The target is protein YiaF from Salmonella enterica: MKTEKKYSALKLPADVKPVFDAAWNKTVTPLDETMTRYYFLRGKRLDQLVAMGEFLQKQGNKVRFETNGKAVFADLAAKEHFQDQQFNFFITQNDINHLTQQMVEFINSQQDAADAGGVN

The starting binder is a 126-residue nanobody: EVQLVESGGGLVQAGDSLRLSCTASGRLPRNYLMAWFRQAPGKEREFVSVILNKLPLTDYADSVRGRFSISADSAKNTVYLQMNSLKPEDTAVYYCAVKDLFKGVRLRGPETYQHWGQGTQVTVSS

A model of the two together, with the target as the first chain:
Amino acid sequence: MKTEKKYSALKLPADVKPVFDAAWNKTVTPLDETMTRYYFLRGKRLDQLVAMGEFLQKQGNKVRFETNGKAVFADLAAKEHFQDQQFNFFITQNDINHLTQQMVEFINSQQDAADAGGVN
Amino acid sequence: EVQLVESGGGLVQAGDSLRLSCTASGRLPRNYLMAWFRQAPGKEREFVSVILNKLPLTDYADSVRGRFSISADSAKNTVYLQMNSLKPEDTAVYYCAVKDLFKGVRLRGPETYQHWGQGTQVTVSS
């Protein structure tokens, strides 16, 4: 996404100031919540990777890998368990991706509001 | 110094419920996790559940998911572990622990937790 065109601080109209103040008043709390959520999800993702690796190790010779890297399980329940682990990992990764996009959009909106307000 | 006080352990029969609590005091990080770990005789300490102090974010070990529930009273820096449908395999010393969210990546790794309680014994007879 392109950054919005910058505005001079000397030309901030009265109808722009409320938008700038709202963004400012929300900066501390949204950044803190976003950062804590991001770090929690990062930790969860790593835990999920470790759990998948431990599960494969526990299977031993009950799992084999095709040349394309695909895991093949002797036991249907083990296959379904690993598939559930993979699904949960992708959910976590998607949440991280969406959160990262929201962070970028928030930063851009702060820059646009500061440019419009002429305060930085 | 952070201090953790656990309570609620005891002897129960399989199928029973038990509720643990842990109150943290002292100088807590702004963003912290409170977690329950357990250690059965002859085993390593294992992750049970975790909750974030500021947001309703939780996680559970697979062996307890659906049976155990973690909750918090943020005003009192207290977490609770509601343990339902208890099994003999749940017999362990249960420890409360606190970590700074930003110190150590893993949520389930005991090595990332900076502060630990003394533990409370839970015994589930068949």
């Amino acid at each position: 996404m392109k950054t919005e065109k910058k505005y001079s601080a000397l030309k901030l109209p009265a109808d722009v100031k409320p938008v700038f103040d709202a963004a400012w008043n929300k900066t501390v709390t949204p950044l803190d919540e976003t950062m804590t959520r991001y770090y929690f999800l990062r930790g969860k993702r790593l835990d999920q990777l470790v759990a998948m690796g431990e599960f494969l190790q526990k299977q031993g010779n009950k799992v084999r890998f095709e040349t394309n890297g695909k895991a093949v399980f002797a036991d249907l329940a083990a296959k379904e368990h690993f598939q559930d682990q993979q699904f949960n990992f992708f959910i976590t990764q998607n949440d991280i991706n969406h959160l990262t996009q929201q962070m970028v959009e928030f930063i851009n909106s702060q820059q646009d509001a500061a440019d419009a307000g002429g305060v930085n | 110094e952070v201090q953790l006080v656990e309570s609620g352990g005891g002897l129960v029969q399989a199928g029973d419920s038990l509720r643990l609590s842990c109150t943290a005091s002292g100088r807590l990080p702004r963003n912290y996790l409170m977690a329950w770990f357990r250690q059965a005789p002859g085993k390593e300490r294992e992750f049970v559940s975790v909750i974030l102090n500021k947001l309703p974010l939780t996680d559970y070990a697979d062996s307890v998911r659906g049976r155990f529930s973690i909750s918090a009273d943020s005003a009192k820096n207290t977490v609770y572990l509601q343990m339902n449908s208890l099994k003999p395999e749940d017999t362990a010393v249960y420890y409360c622990a606190v970590k700074d969210l930003f110190k150590g990546v893993r949520l389930r790794g005991p090595e990332t937790y900076q502060h630990w309680g003394q533990g409370t014994q839970v015994t589930v007879s068949s």

The site is a mostly helical patch of YiaF, with aromatic Tyr39 and Phe40 in the middle and acidic Asp32 and Asp47 toward either end. The nanobody's CDR1 loop reaches Asp32, CDR2 covers Thr36, Arg37 and Phe40, and CDR3 stretches from Thr36 to Val50. Residues are numbered sequentially along each chain, not by an antibody scheme. Every structure and outcome here is computed, and none is a lab measurement. Each mutant is built on the best design so far, the incumbent, and compared with it.

The first mutant is V105P, in CDR3, where valine rests against the target's Leu46. The modelled interface deteriorates sharply. The prediction cannot place the nanobody reliably, so there are no new contacts to read. Proline restricts the backbone and removes its amide hydrogen, which may distort the loop.

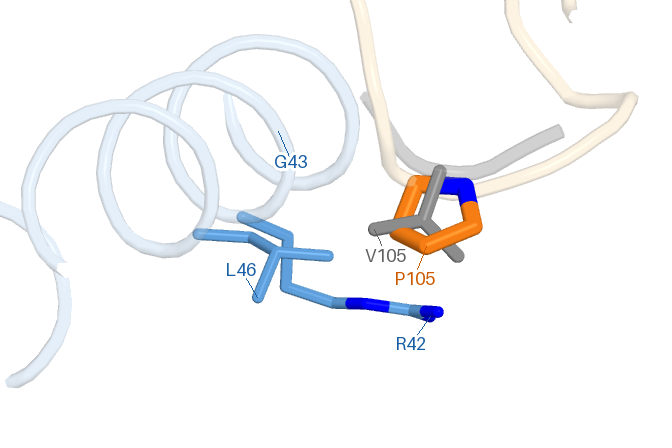
V105P laid onto the earlier pose near Arg42, Gly43 and Leu46, with the old side chain gray, the new one orange and target residues blue. Here and below, any dashes link polar atoms that lie close in one sampled model; a bond that most other predictions lack is treated as absent in the text.

Next come L57F, L101M and F102M together. Leu57 touches the target's Arg37 and Phe40, Leu101 lies across Thr36, Tyr39 and Phe40, and Phe102 meets Tyr39. This mutant scores far below the incumbent, again without a trustworthy pose. All three positions stay hydrophobic, which suggests that shape matters around the aromatic center, though no single swap can be blamed.

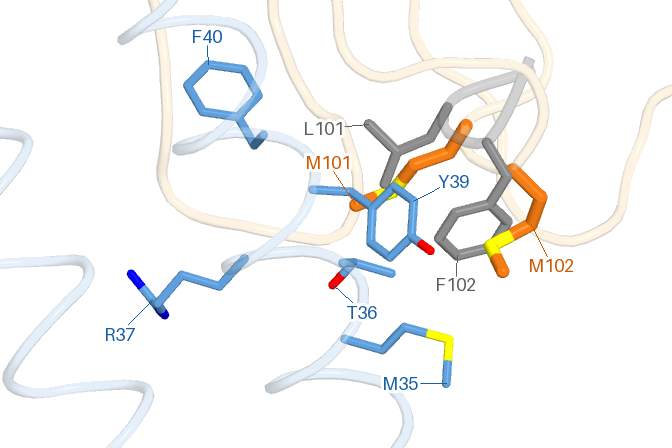
L101M and F102M laid onto the earlier pose, beside target Thr36, Tyr39 and Phe40.

R30Y replaces a CDR1 arginine that forms a salt bridge with the target's Asp32. Predicted affinity is about the same, and the arginine stays. Tyrosine instead lies against the target's Met1, Glu4 and Lys5 and hydrogen-bonds to Glu4, while the binder's Phe102 also picks up Met1. These contacts may roughly repay the lost salt bridge.

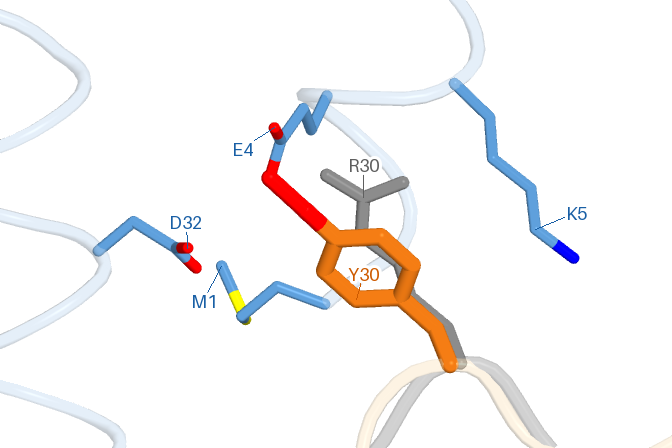
R30Y with target Met1, Glu4, Lys5 and Asp32, the old binder overlaid on the new pose.

One position along, N31R changes an asparagine that only grazes the target's Asp32 and Thr36. The modelled interface improves, and this mutant becomes the incumbent. Arg31 makes a salt bridge with Asp32 and both hydrogen-bonds to and leans on Thr36, which the binder's Leu55 now touches too. The longer, positive side chain probably reaches partners that asparagine could hardly use.

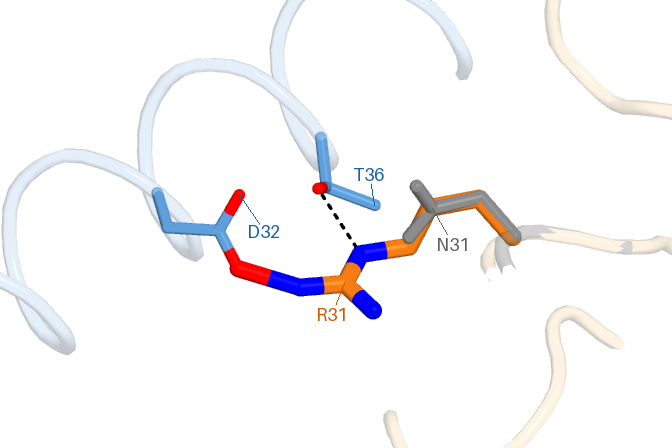
N31R with target Asp32 and Thr36, the old binder overlaid on the new pose.

R106S shortens a CDR3 arginine that lies along the target's Leu46 and Val50 and pairs with Asp47. The calculation disfavors it. Serine manages a hydrogen bond to Asp47 but gives up the salt bridge and the packing. Arginine seems suited here because it offers both a nonpolar stem and a charged tip.

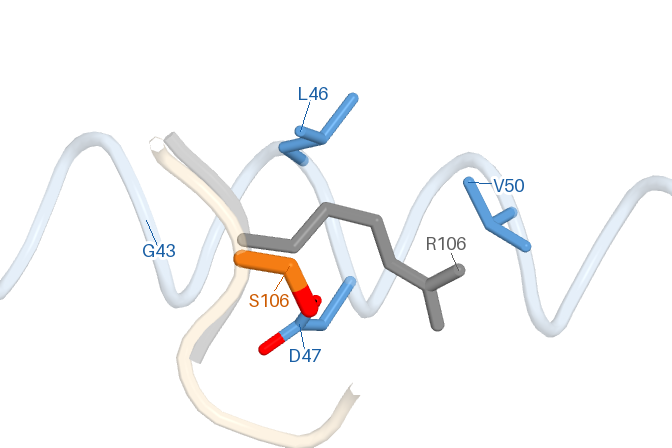
R106S beside target Leu46, Asp47 and Val50.

R108S makes the same swap at an arginine that touches the target's Asp47 and hydrogen-bonds to it through the backbone. The prediction comes out level, so the incumbent stands. Serine keeps the backbone bond and adds a side-chain hydrogen bond to Asp47. A contact made by the main chain can survive a change of side chain, which may explain the tolerance.

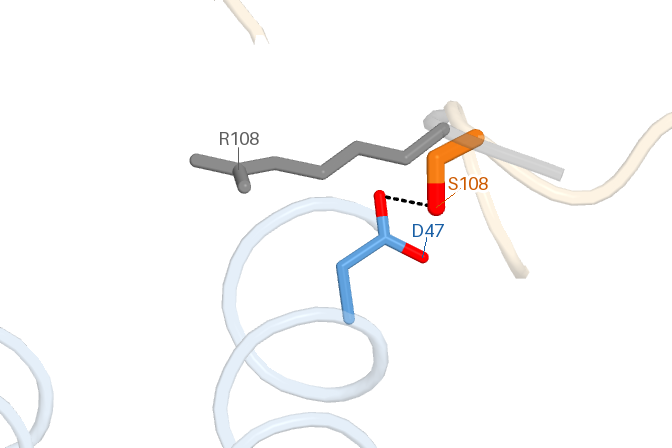
R108S beside target Asp47.

L55W, L57Y and V105D arrive as a set. In the incumbent, Leu55 touches the target's Thr36 and Arg37, Leu57 touches Arg37 and Phe40, and Val105 sits against Arg42 and Leu46. Predicted affinity decreases. The aromatics keep the leucines' partners, with Trp55 adding the target's Glu33 and Tyr57 adding Leu41, but Asp105 only skims the surface. Putting a charge beside Leu46 could be the cost, although the swaps cannot be separated.

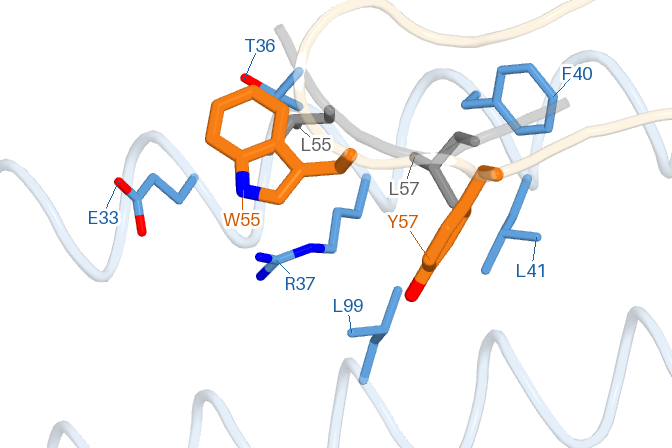
L55W and L57Y with target Glu33, Thr36, Arg37, Phe40 and Leu41.

L55F alone puts a ring in place of the leucine on the target's Thr36 and Arg37. The modelled interface is essentially unchanged in quality, and leucine is retained. Phe55 keeps those partners and reaches Glu33, while the binder's Thr58 gains a backbone hydrogen bond to the target's Lys44. Extra contacts do not necessarily make a better design.

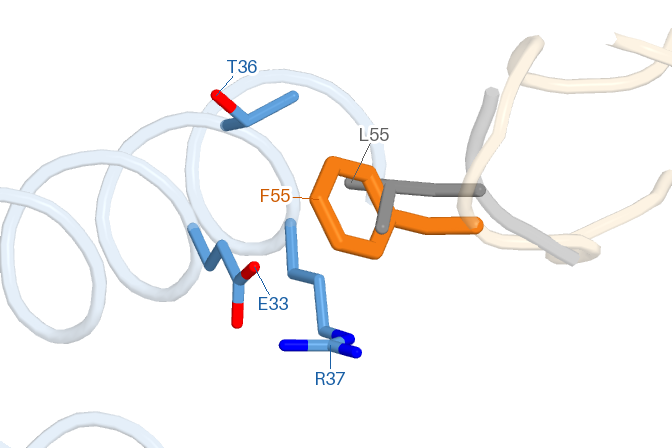
L55F against target Glu33, Thr36 and Arg37.

F102Y, V105Y and T112D all fall in CDR3. Phe102 rests on the target's Tyr39, Val105 on Arg42 and Leu46, and Thr112 has no lasting contact. The mutant scores about even with the incumbent and is set aside. Tyr102 holds Tyr39 and hydrogen-bonds to Thr36, Tyr105 keeps only Leu46, and Asp112 finds no steady partner. The binder's Asp59 also loses its packing against the target's Lys44. Small gains and losses may cancel.

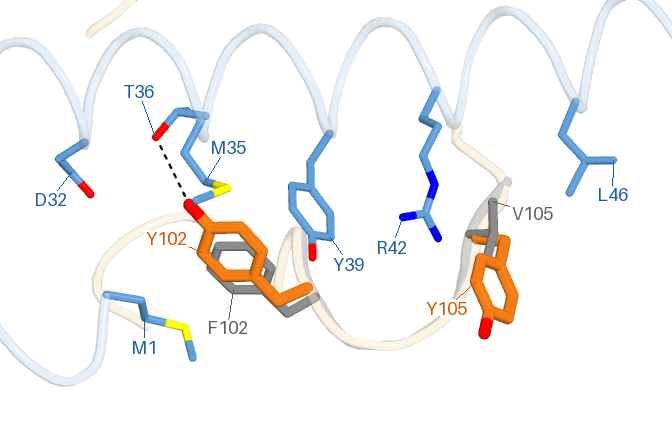
F102Y and V105Y with target Thr36, Tyr39, Arg42 and Leu46.

Another mutant combines L55V, V105I and L107F. Leu55 touches the target's Thr36 and Arg37, and Val105 touches Arg42 and Leu46. Leu107 nestles against Phe40, Gly43 and Lys44, with a backbone hydrogen bond to Asp47. The combination comes out behind in the prediction. Phe107 keeps the leucine's contacts, but Val55 loses Thr36 and Ile105 merely brushes the target. Elsewhere, the binder's Thr58 bonds to Lys44, its Asp62 meets His81 and Gln85, and its Asp59 is no longer close to Asp47. Looser packing at 55 and 105 may outweigh those changes, but no swap is tested alone.

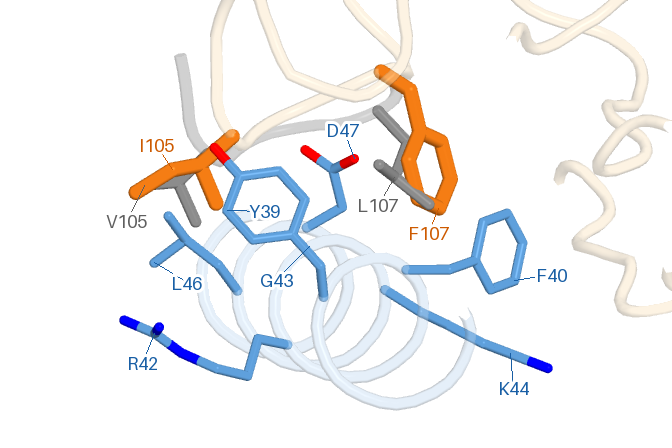
L107F and V105I with target Phe40, Gly43, Lys44, Leu46 and Asp47.

D59V changes a CDR2 aspartate that touches the target's Lys44 and sits near the like-charged Asp47. The calculation strongly disfavors it and yields no dependable pose. Removing a repulsion might sound helpful, but the aspartate's charge may be useful beside the positive lysine.

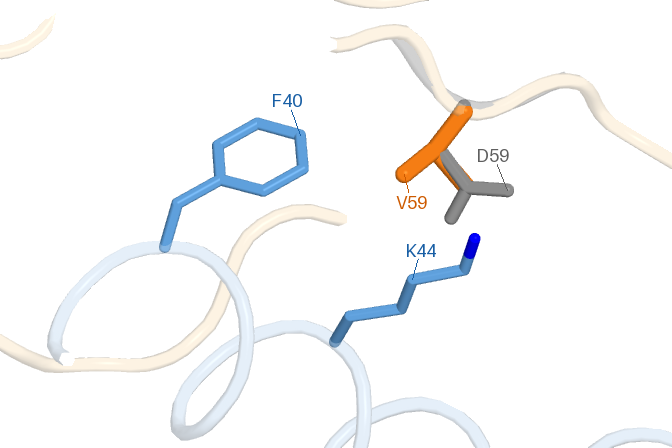
D59V laid onto the earlier pose, near target Phe40 and Lys44.

D59W offers a large aromatic at the same spot next to the target's Lys44 and Asp47. Predicted affinity decreases steeply, and the nanobody's placement is again uncertain. With both a small and a large hydrophobe faring badly, losing aspartate's polarity or charge looks a likelier cause than size alone, though no contacts can confirm it.

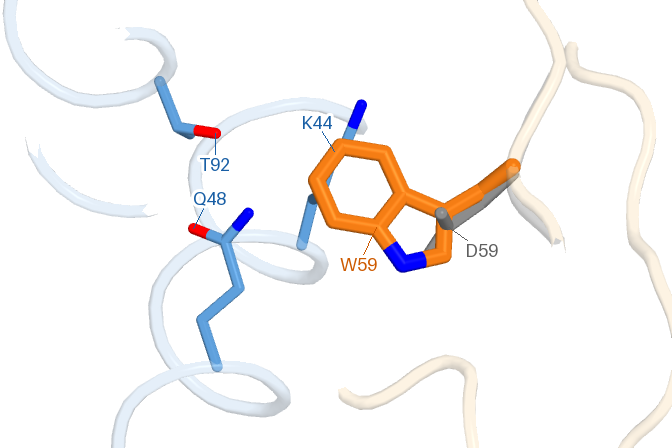
D59W laid onto the earlier pose, near target Lys44, Gln48 and Thr92.

L52M, F102Y and G109P span CDR2 and CDR3. Leu52 lies on the target's Thr36 and Phe40, Phe102 on Tyr39, and Gly109 has no steady partner. This mutant comes out ahead in the prediction, and all three swaps join N31R in the new incumbent. Met52 and Tyr102 keep the same partners, and Pro109 just grazes Asp47. The binder's Thr58 gains a backbone bond to Lys44 and its Asp62 settles against His81, while its Val105 leaves Leu46. The contacts do not single out a cause. Methionine may fit more snugly, or proline may steady the loop.

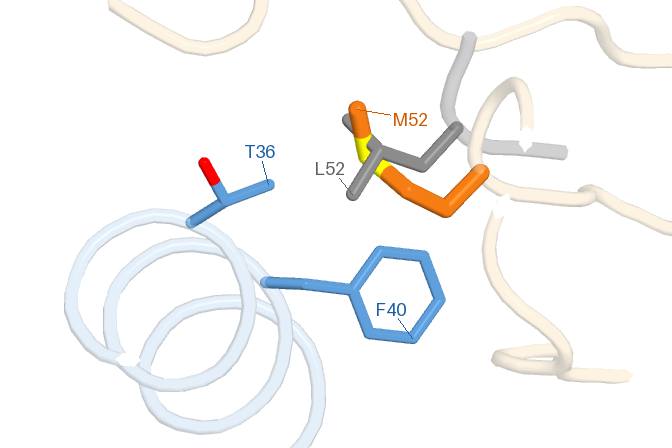
L52M against target Thr36 and Phe40.

L107M swaps the leucine that sits on the target's Phe40, Gly43 and Lys44 and bonds to Asp47 through its backbone. The calculation has no real preference, so leucine stays. Methionine reproduces these contacts, and the binder's Arg30 gains one with the target's Glu4. A similarly sized hydrophobe apparently does the same job.

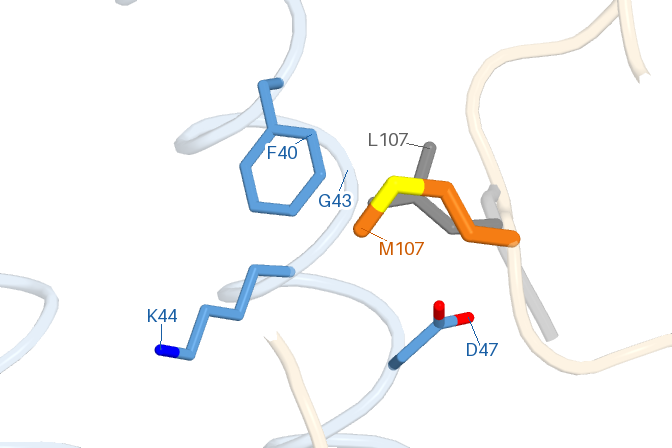
L107M with target Phe40, Gly43, Lys44 and Asp47.

R31K exchanges one positive residue for another where arginine engages the target's Asp32 and Thr36. Predicted affinity holds steady, and the incumbent remains. Lysine makes the same salt bridge, hydrogen bond and packing, suggesting that reach and charge count for more than arginine's particular tip.

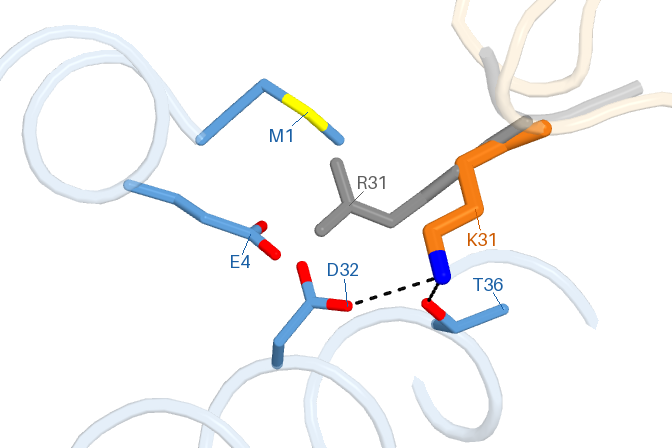
R31K beside target Asp32 and Thr36.

The best design overall carries N31R, L52M, F102Y and G109P. It scores far above the starting nanobody, and its interface is predicted with confidence.

Its sequence is: EVQLVESGGGLVQAGDSLRLSCTASGRLPRRYLMAWFRQAPGKEREFVSVIMNKLPLTDYADSVRGRFSISADSAKNTVYLQMNSLKPEDTAVYYCAVKDLYKGVRLRPPETYQHWGQGTQVTVSS

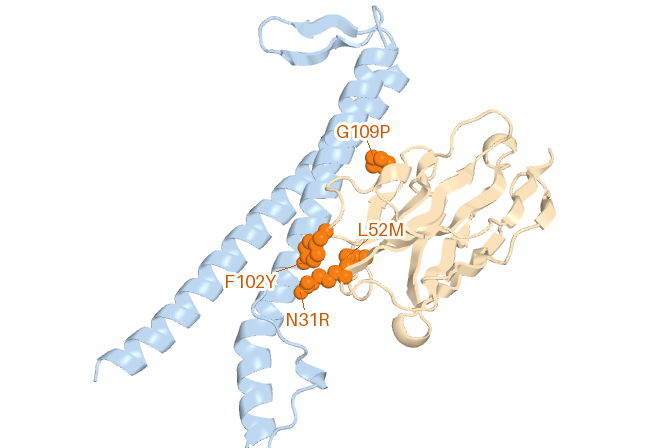
The final complex, with the target pale blue, the binder pale orange and the side chains changed from the start as orange spheres.

The predictions favor a binder that covers YiaF's aromatic center with hydrophobic side chains and meets the acid at each end with a positive charge. At one end, binder position 31 wants a long cation, arginine or lysine, for the target's Asp32 and Thr36. At the other, Arg106 pairs with the target's Asp47 while lying along Leu46 and Val50. Between them, the binder's Leu33, Met52, Leu57, Leu101 and Leu107 surround the target's Phe40, and Tyr102 rests on Tyr39. Met52, Tyr102 and Pro109 are supported only as a group.

Binder positions 107 and 108 hold Asp47 through the backbone and accept methionine and serine respectively. Tyrosine at 30 and phenylalanine at 55 are also tolerated without gain. The calculations argue against proline at 105, serine at 106 and hydrophobic replacements for Asp59, despite its acidic neighbor. They also advise care in reshaping several packing residues at once, especially 57, 101 and 102, even when every swap stays hydrophobic.